# A minibinder for a DUF1579 domain-containing protein, change by change

A proline sat in a short loop between two strands of the target, a DUF1579 domain-containing protein, and the helices of an 81-residue minibinder gathered around it. The structures and outcomes that follow all came from a prediction model rather than measurement, and real binding may differ.

Target sequence: MKTKSLTLLALFLCMNLSFAQSFETDTESKTEVSKLHFMAGKWKGEGWMYTPDRQKMTFKQTENIQFKLDSTTLLIEGLGMNEGKIVHNAMAIVSYDKEQNLYSFRSYLQNGRKGEFKGELIDGKFYWYPNDNMRYIIALNDQGQWYETGEYKRENDWFQFFEMTLNKVD

Starting binder: SDEAAEALEDLIKNDKEFSAAWLQASFEDPDGELWELLMDLAADAGDEEKSREALREMVKVIKKRAKSNPMARRLYDKIMS

Structure prediction before any mutation:
Amino acid sequence: MKTKSLTLLALFLCMNLSFAQSFETDTESKTEVSKLHFMAGKWKGEGWMYTPDRQKMTFKQTENIQFKLDSTTLLIEGLGMNEGKIVHNAMAIVSYDKEQNLYSFRSYLQNGRKGEFKGELIDGKFYWYPNDNMRYIIALNDQGQWYETGEYKRENDWFQFFEMTLNKVD
Amino acid sequence: SDEAAEALEDLIKNDKEFSAAWLQASFEDPDGELWELLMDLAADAGDEEKSREALREMVKVIKKRAKSNPMARRLYDKIMS
């Protein structure tokens, strides 16, 4: 009877330890997502993108970037305006995919579009890929500004269709 | 067709209301296909054959969307009128 009671107690403690471990922070994800610290904060500035008539449409942009879930995820909220009208309104969550050793960029737009895309950090720059032929590249420039380009892969080179420069607020 | 591609190009360049609606349709394209074709059109400025090819593909994409999207149908009908 006492031996069976000790065995049951050991099983109960093991189950509780396993349950507790399921709530612990994913250390690898925290390490990898924390590398994106240069993106964190509130940002404001301007950018441009091409329109159908091959002209550049300018826009004003804000970004609000916060670490969530003990720095295992990064929440990104972007708002773009042209002449007082919303031209971009998106939310994204960045996490780390340990099986692929890549960032996951999961995006939601106010028009109902959503998707999950691959991202990677190369030489201090965050790349994310809407598809095989398109990339956005986010980095800090020499002035500490958020500098972002959007590029479309052509047969022999990359064509830049987007550029954005933001200053940290406060 | 080449006729439809030429009509689309003319509308994009010369009809501001159409051009604005086309840009909106490109942002709303669920597959991003129109947006990619706009990038091809911009990148191929000066290459008449590649520009026509991109415009032809745009007409095909908007035609497909016209089956279930009233704005896409209006744009397609304008191209074909």

That proline was P52, surrounded by the binder's I12, W22, L23 and L38. The binder's helix 3 also lay across the target's aromatic Y152, F159 and F161, and reached its arginines R54 and R154. Each round was compared with the parent, the best design up to that point.

## Round 1: D40I

With D40I in helix 3, the binder was predicted to bind worse. The aspartate had rested against the target's Y152, hydrogen-bonded to it and formed a salt bridge with R154. Isoleucine can make neither polar interaction, which may be why the variant could not be placed reliably. The parent stayed.

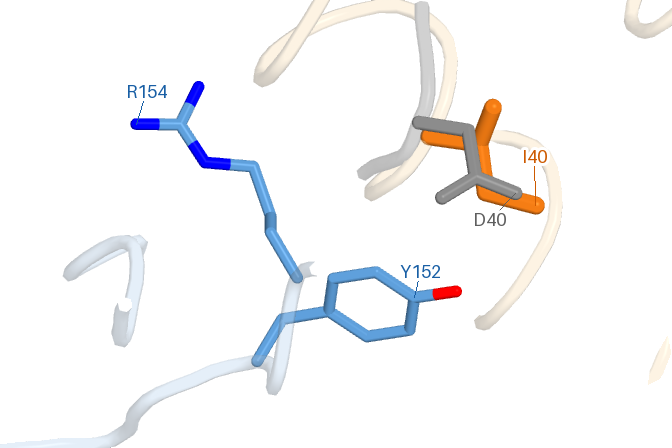
D40I is shown with the old side chain in gray, the new one in orange and the target's Y152 and R154 in blue. Each close-up shows one of several predicted models, with close polar atoms joined by dashes; a bond that most other predictions lack is treated as absent in the text.

## Round 2: D29P+D44H+A45R

The combination D29P+D44H+A45R ranked lower and was dropped. In the parent's loops, D29 had grazed the target's R113 and A45 had leaned on R54, while D44 in helix 3 paired with R154. The variant's position was uncertain. Removing acids and adding an arginine near target arginines plausibly hurt, but no single change could be blamed.

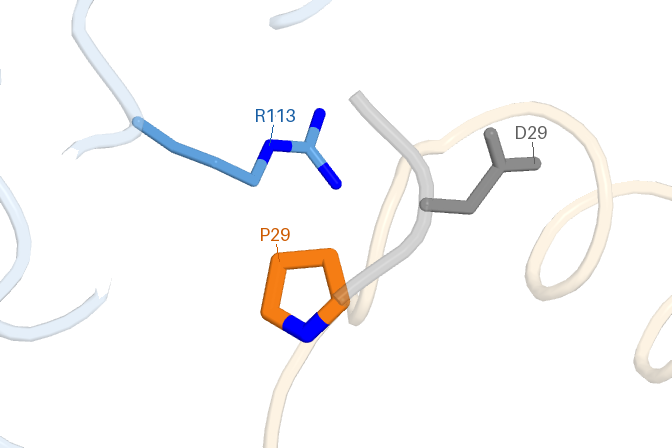
D29P appears beside the target's R113, with the variant laid onto the earlier pose.

## Round 3: D31Y

The loop change D31Y left the ranking about level, and the parent remained. The aspartate had only brushed the target's R113, and tyrosine found no lasting partner. A new salt bridge from the binder's E9 to the target's R54 brought no evident benefit.

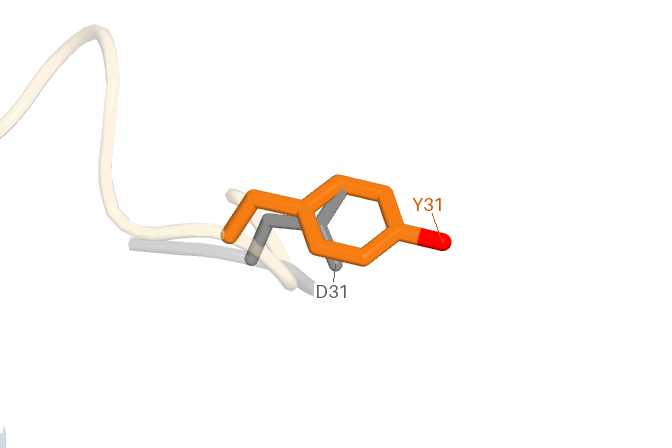
D31Y is shown with no target residue close enough to draw.

## Round 4: L23I+D40A+S51Q

Weaker binding was predicted for L23I+D40A+S51Q, which was set aside. L23 in helix 2 had touched the target's P52, and S51 in helix 4 had hydrogen-bonded to its R54. No dependable arrangement emerged. Losing D40's bonds to the target's Y152 and R154 echoed round 1, although the other changes may have contributed.

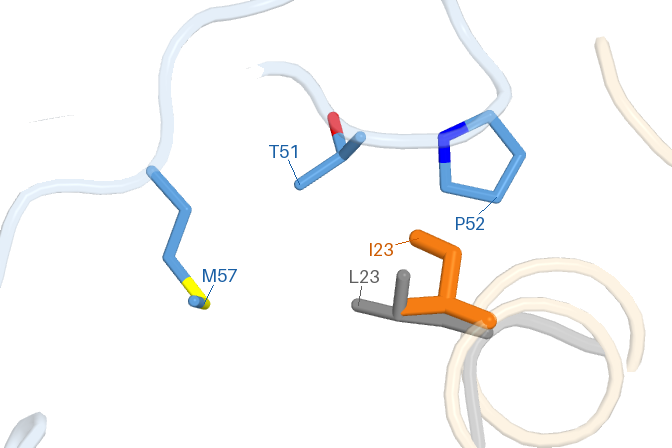
L23I is overlaid on the earlier pose near the target's T51, P52 and M57.

## Round 5: I12V+D40N+L41P

I12V+D40N+L41P ranked below the parent and was discarded. It shortened helix 1's contact with the target's P52 and D53, neutralized the acid facing R154, and put proline where the binder's L41 had met R54. Proline tends to disrupt helices, but the variant's placement was unreliable and the causes could not be separated.

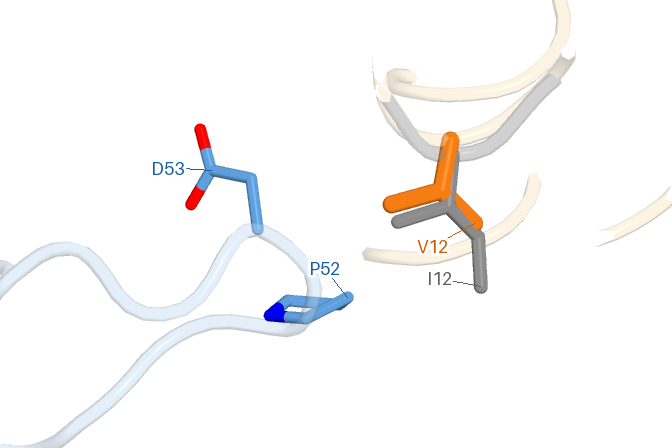
I12V is overlaid on the earlier pose beside the target's P52 and D53.

## Round 6: D40E

D40E was predicted to bind about as well as the parent, which was retained. Despite its extra carbon, glutamate kept the packing and hydrogen bond with the target's Y152 and the salt bridge with R154. The acidic group apparently mattered more than its exact reach.

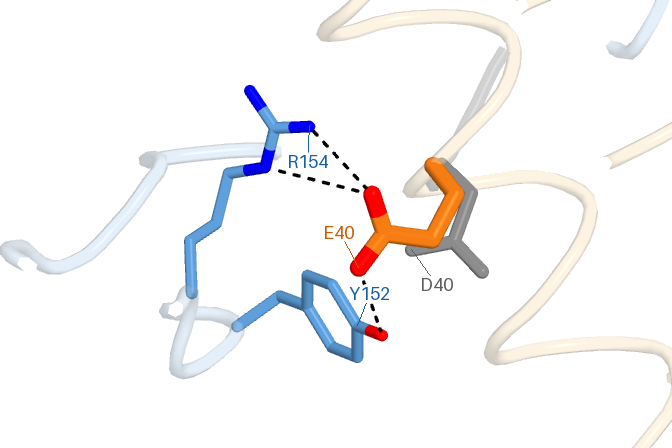
D40E is shown with the target's Y152 and R154.

## Round 7: A42I

A42I, in helix 3, ranked higher and became the parent. Alanine had reached only the target's F159, whereas isoleucine also met Y50 and R54, suggesting that the larger hydrophobic side chain filled spare room. Elsewhere, the binder's E28 gained a hydrogen bond to the target's N111, and its W35 left the target's M49.

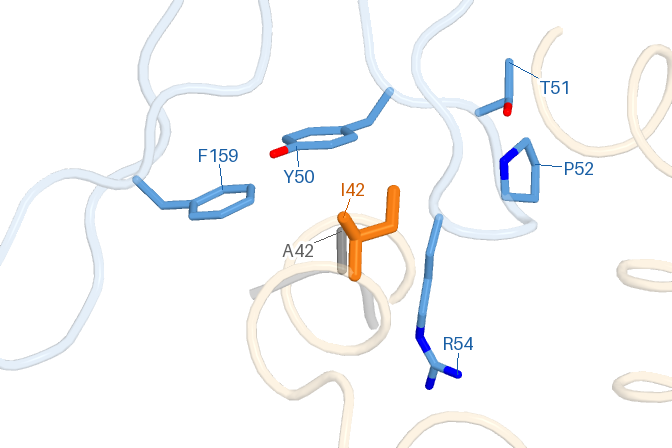
A42I sits among the target's Y50, T51, P52, R54 and F159.

## Round 8: M39L

Tighter binding was predicted for M39L, and the change was carried forward. Leucine kept this helix 3 position against the target's Y152 and F161 and added M134. Its branched, less flexible shape may have suited that hydrophobic patch. Meanwhile, the backbone hydrogen bond to the target's R54 passed from the binder's L41 to I42, and the binder's W22 slipped off P52.

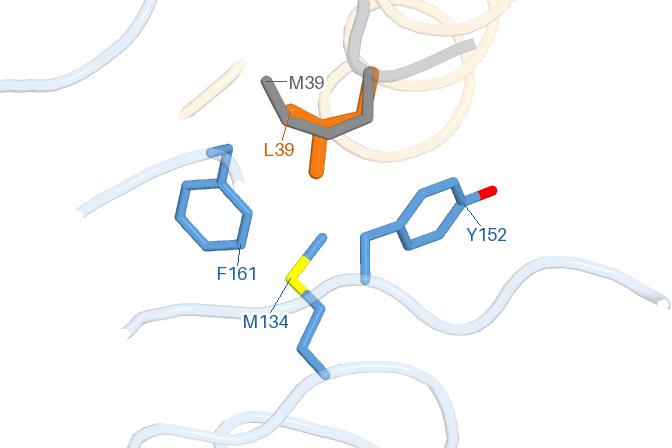
M39L faces the target's M134, Y152 and F161.

## Round 9: L41Y

L41Y, also in helix 3, was predicted to bind far better and was kept. In this parent, leucine had no consistent target contact. Tyrosine lay against the target's R54 and took back the backbone hydrogen bond from I42, while the binder's S51 also bonded to that arginine. An aromatic ring offers arginine a broad, electron-rich surface, a plausible reason for the gain.

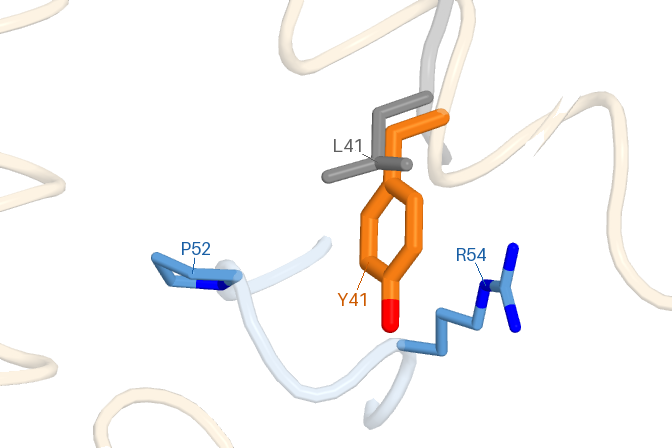
L41Y appears with the target's P52 and R54.

## Round 10: L39K

With L39K, the design ranked far lower, so leucine stayed. Lysine still touched the target's Y152 and F161, but probably paid heavily for bringing a charge into a hydrophobic patch. Helix 2 contacts shifted too: the binder's F27 traded the target's M49 for R113, and E28 exchanged its hydrogen bonds for a salt bridge with R113.

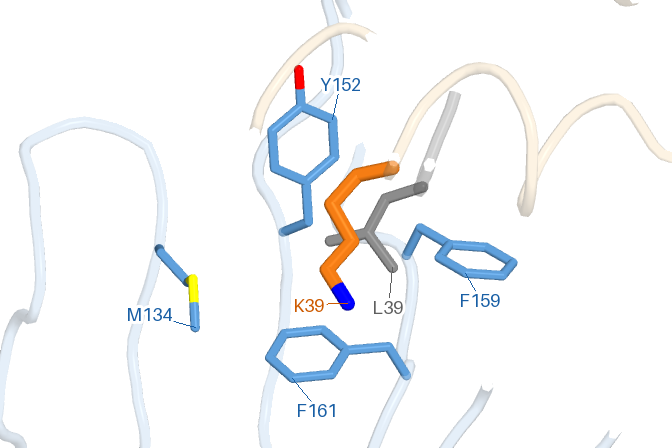
L39K is shown among the target's M134, Y152, F159 and F161.

## Round 11: W22L+F27M+E36A

Together, W22L+F27M+E36A ranked higher and formed the next parent. In helix 2, L22 and M27 touched the target's P52 and M49 respectively, as the aromatic residues had. In helix 3, A36 stayed against the target's Y152 but gave up glutamate's hydrogen bonds to N131 and N133. The binder's W35 gained contacts with the target's P130 and Y136. Smaller side chains may have let the surfaces settle together, though no change was tested alone.

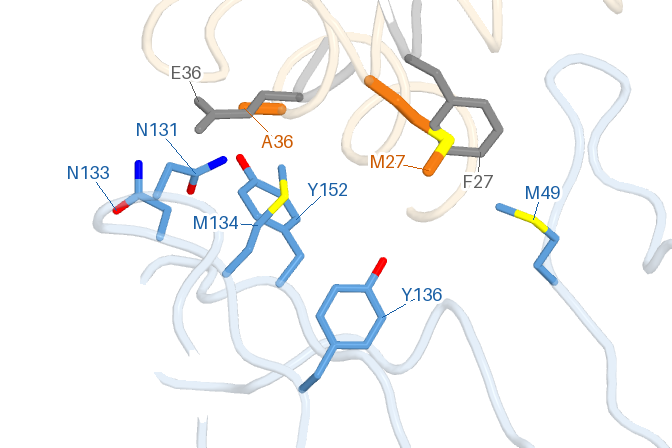
E36A and F27M appear with the target's M49, N131, N133, M134, Y136 and Y152.

## Round 12: L38R

L38R, in helix 3, was predicted to bind far more weakly and was rejected. Arginine preserved leucine's contact with the target's P52 and even hydrogen-bonded to the backbone of Y50. However, the binder's M27, E28 and W35 lost their respective contacts with M49, N111 and P130. Accommodating a long, charged side chain seemingly cost more than the new bond returned.

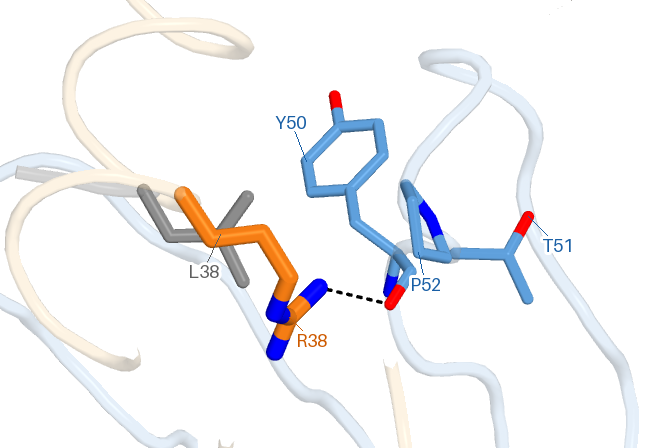
L38R lies beside the target's Y50, T51 and P52.

## Round 13: L22P

L22P ranked far below the parent and went no further. Leucine's contact with the target's P52 disappeared, as did M27's contact with the target's M49 and E28's hydrogen bonds to its N111 and R113. Proline lacks the backbone hydrogen that a helix relies on, so it probably distorted helix 2.

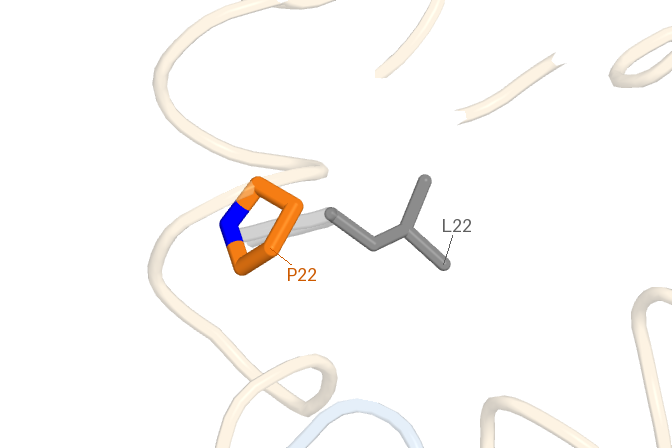
L22P is shown with the old binder laid onto the new pose and no target residue near enough to draw.

## Round 14: Q24H

Predicted binding hardly moved with Q24H, and the parent stood. This helix 2 glutamine had only skimmed the target's N111, and histidine made no persistent contact, so little seemed to depend on it.

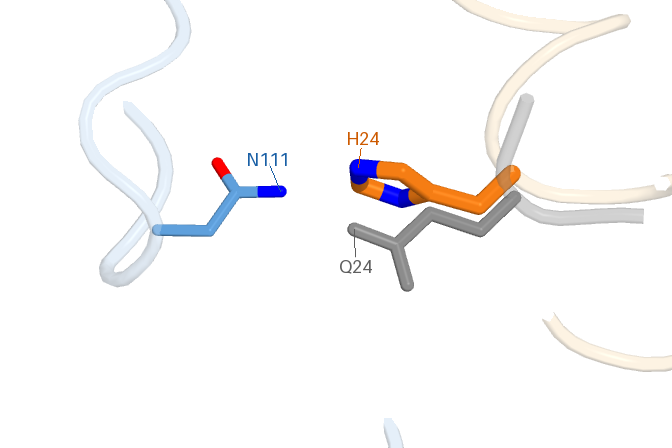
Q24H is shown near the target's N111.

## Round 15: D40A

On its own, D40A ranked lower, and aspartate was retained. Alanine still touched the target's Y152 but lost the hydrogen bond to it and the salt bridge to R154, while neighboring contacts rearranged. Alongside the isoleucine and glutamate variants, this pointed to a preference for an acid here.

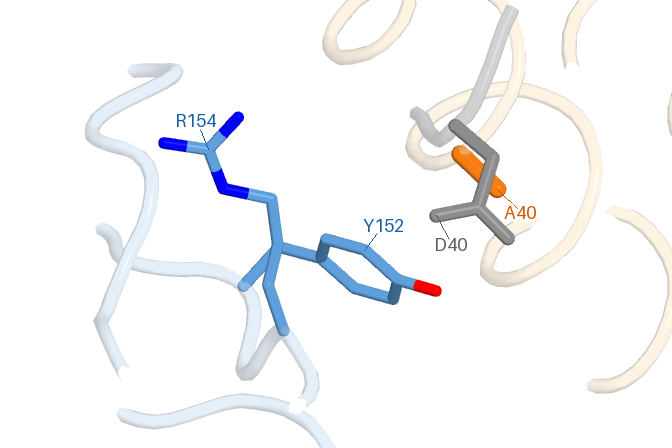
D40A faces the target's Y152 and R154.

## Round 16: I12G

I12G ranked about even with the parent and was not adopted. Isoleucine had rested on the target's P52 and D53, which glycine scarcely reached. Either this helix 1 contact contributed little, or a new salt bridge from the binder's E9 to the target's R54 compensated.

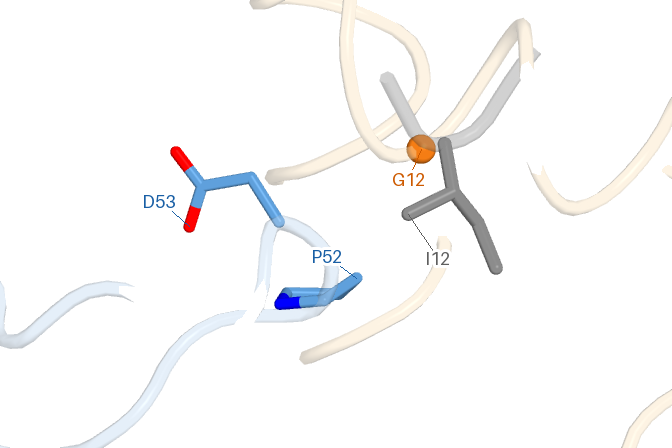
I12G appears beside the target's P52 and D53.

## Round 17: E28Y

E28Y, in helix 2, made little difference to predicted binding, leaving the parent in place. Glutamate's hydrogen bonds to the target's N111 and R113 vanished, while tyrosine kept the packing against R113 and added L109. The exchange appeared roughly even.

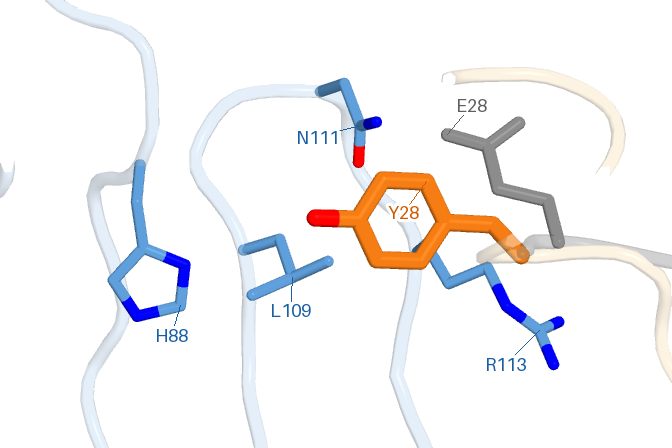
E28Y is shown with the target's H88, L109, N111 and R113.

## W22L+F27M+E36A+M39L+L41Y+A42I

The best design overall was the parent from round 11, which also carried the changes of rounds 7, 8 and 9. It ranked far higher than the start, and its interface was predicted with confidence.

Final binder: SDEAAEALEDLIKNDKEFSAALLQASMEDPDGELWALLLDYIADAGDEEKSREALREMVKVIKKRAKSNPMARRLYDKIMS

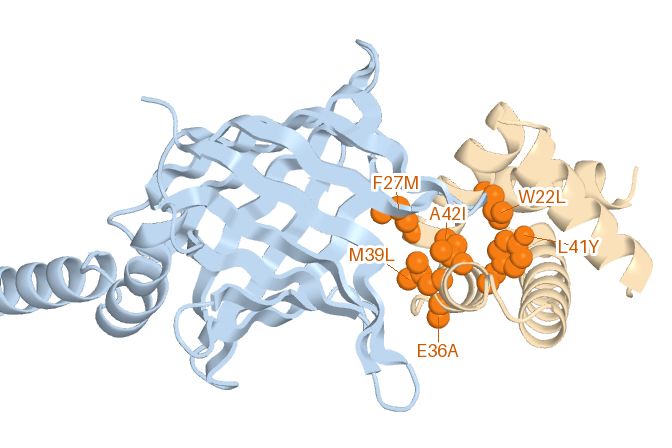
The whole final complex shows the target in pale blue and the binder in pale orange, with side chains that differ from the start as orange spheres.

The predictions favored an interface carried by the binder's helix 3. They preferred leucine at 39 against the target's Y152 and F161, an acid at 40 for Y152 and R154, tyrosine at 41 against R54, and isoleucine at 42 reaching Y50 and F159. The binder's W35 and D44 supplied further packing and charge pairing, though neither was changed alone.

Around the target's P52, the favored design had leucines at binder positions 22, 23 and 38. Its M27 and A36 were supported only in combination with L22, while positions 12, 24, 28 and 31 tolerated the single changes tried. The predictions argued against a positive charge at 38 or 39, proline at 22, and loss of the acid at 40.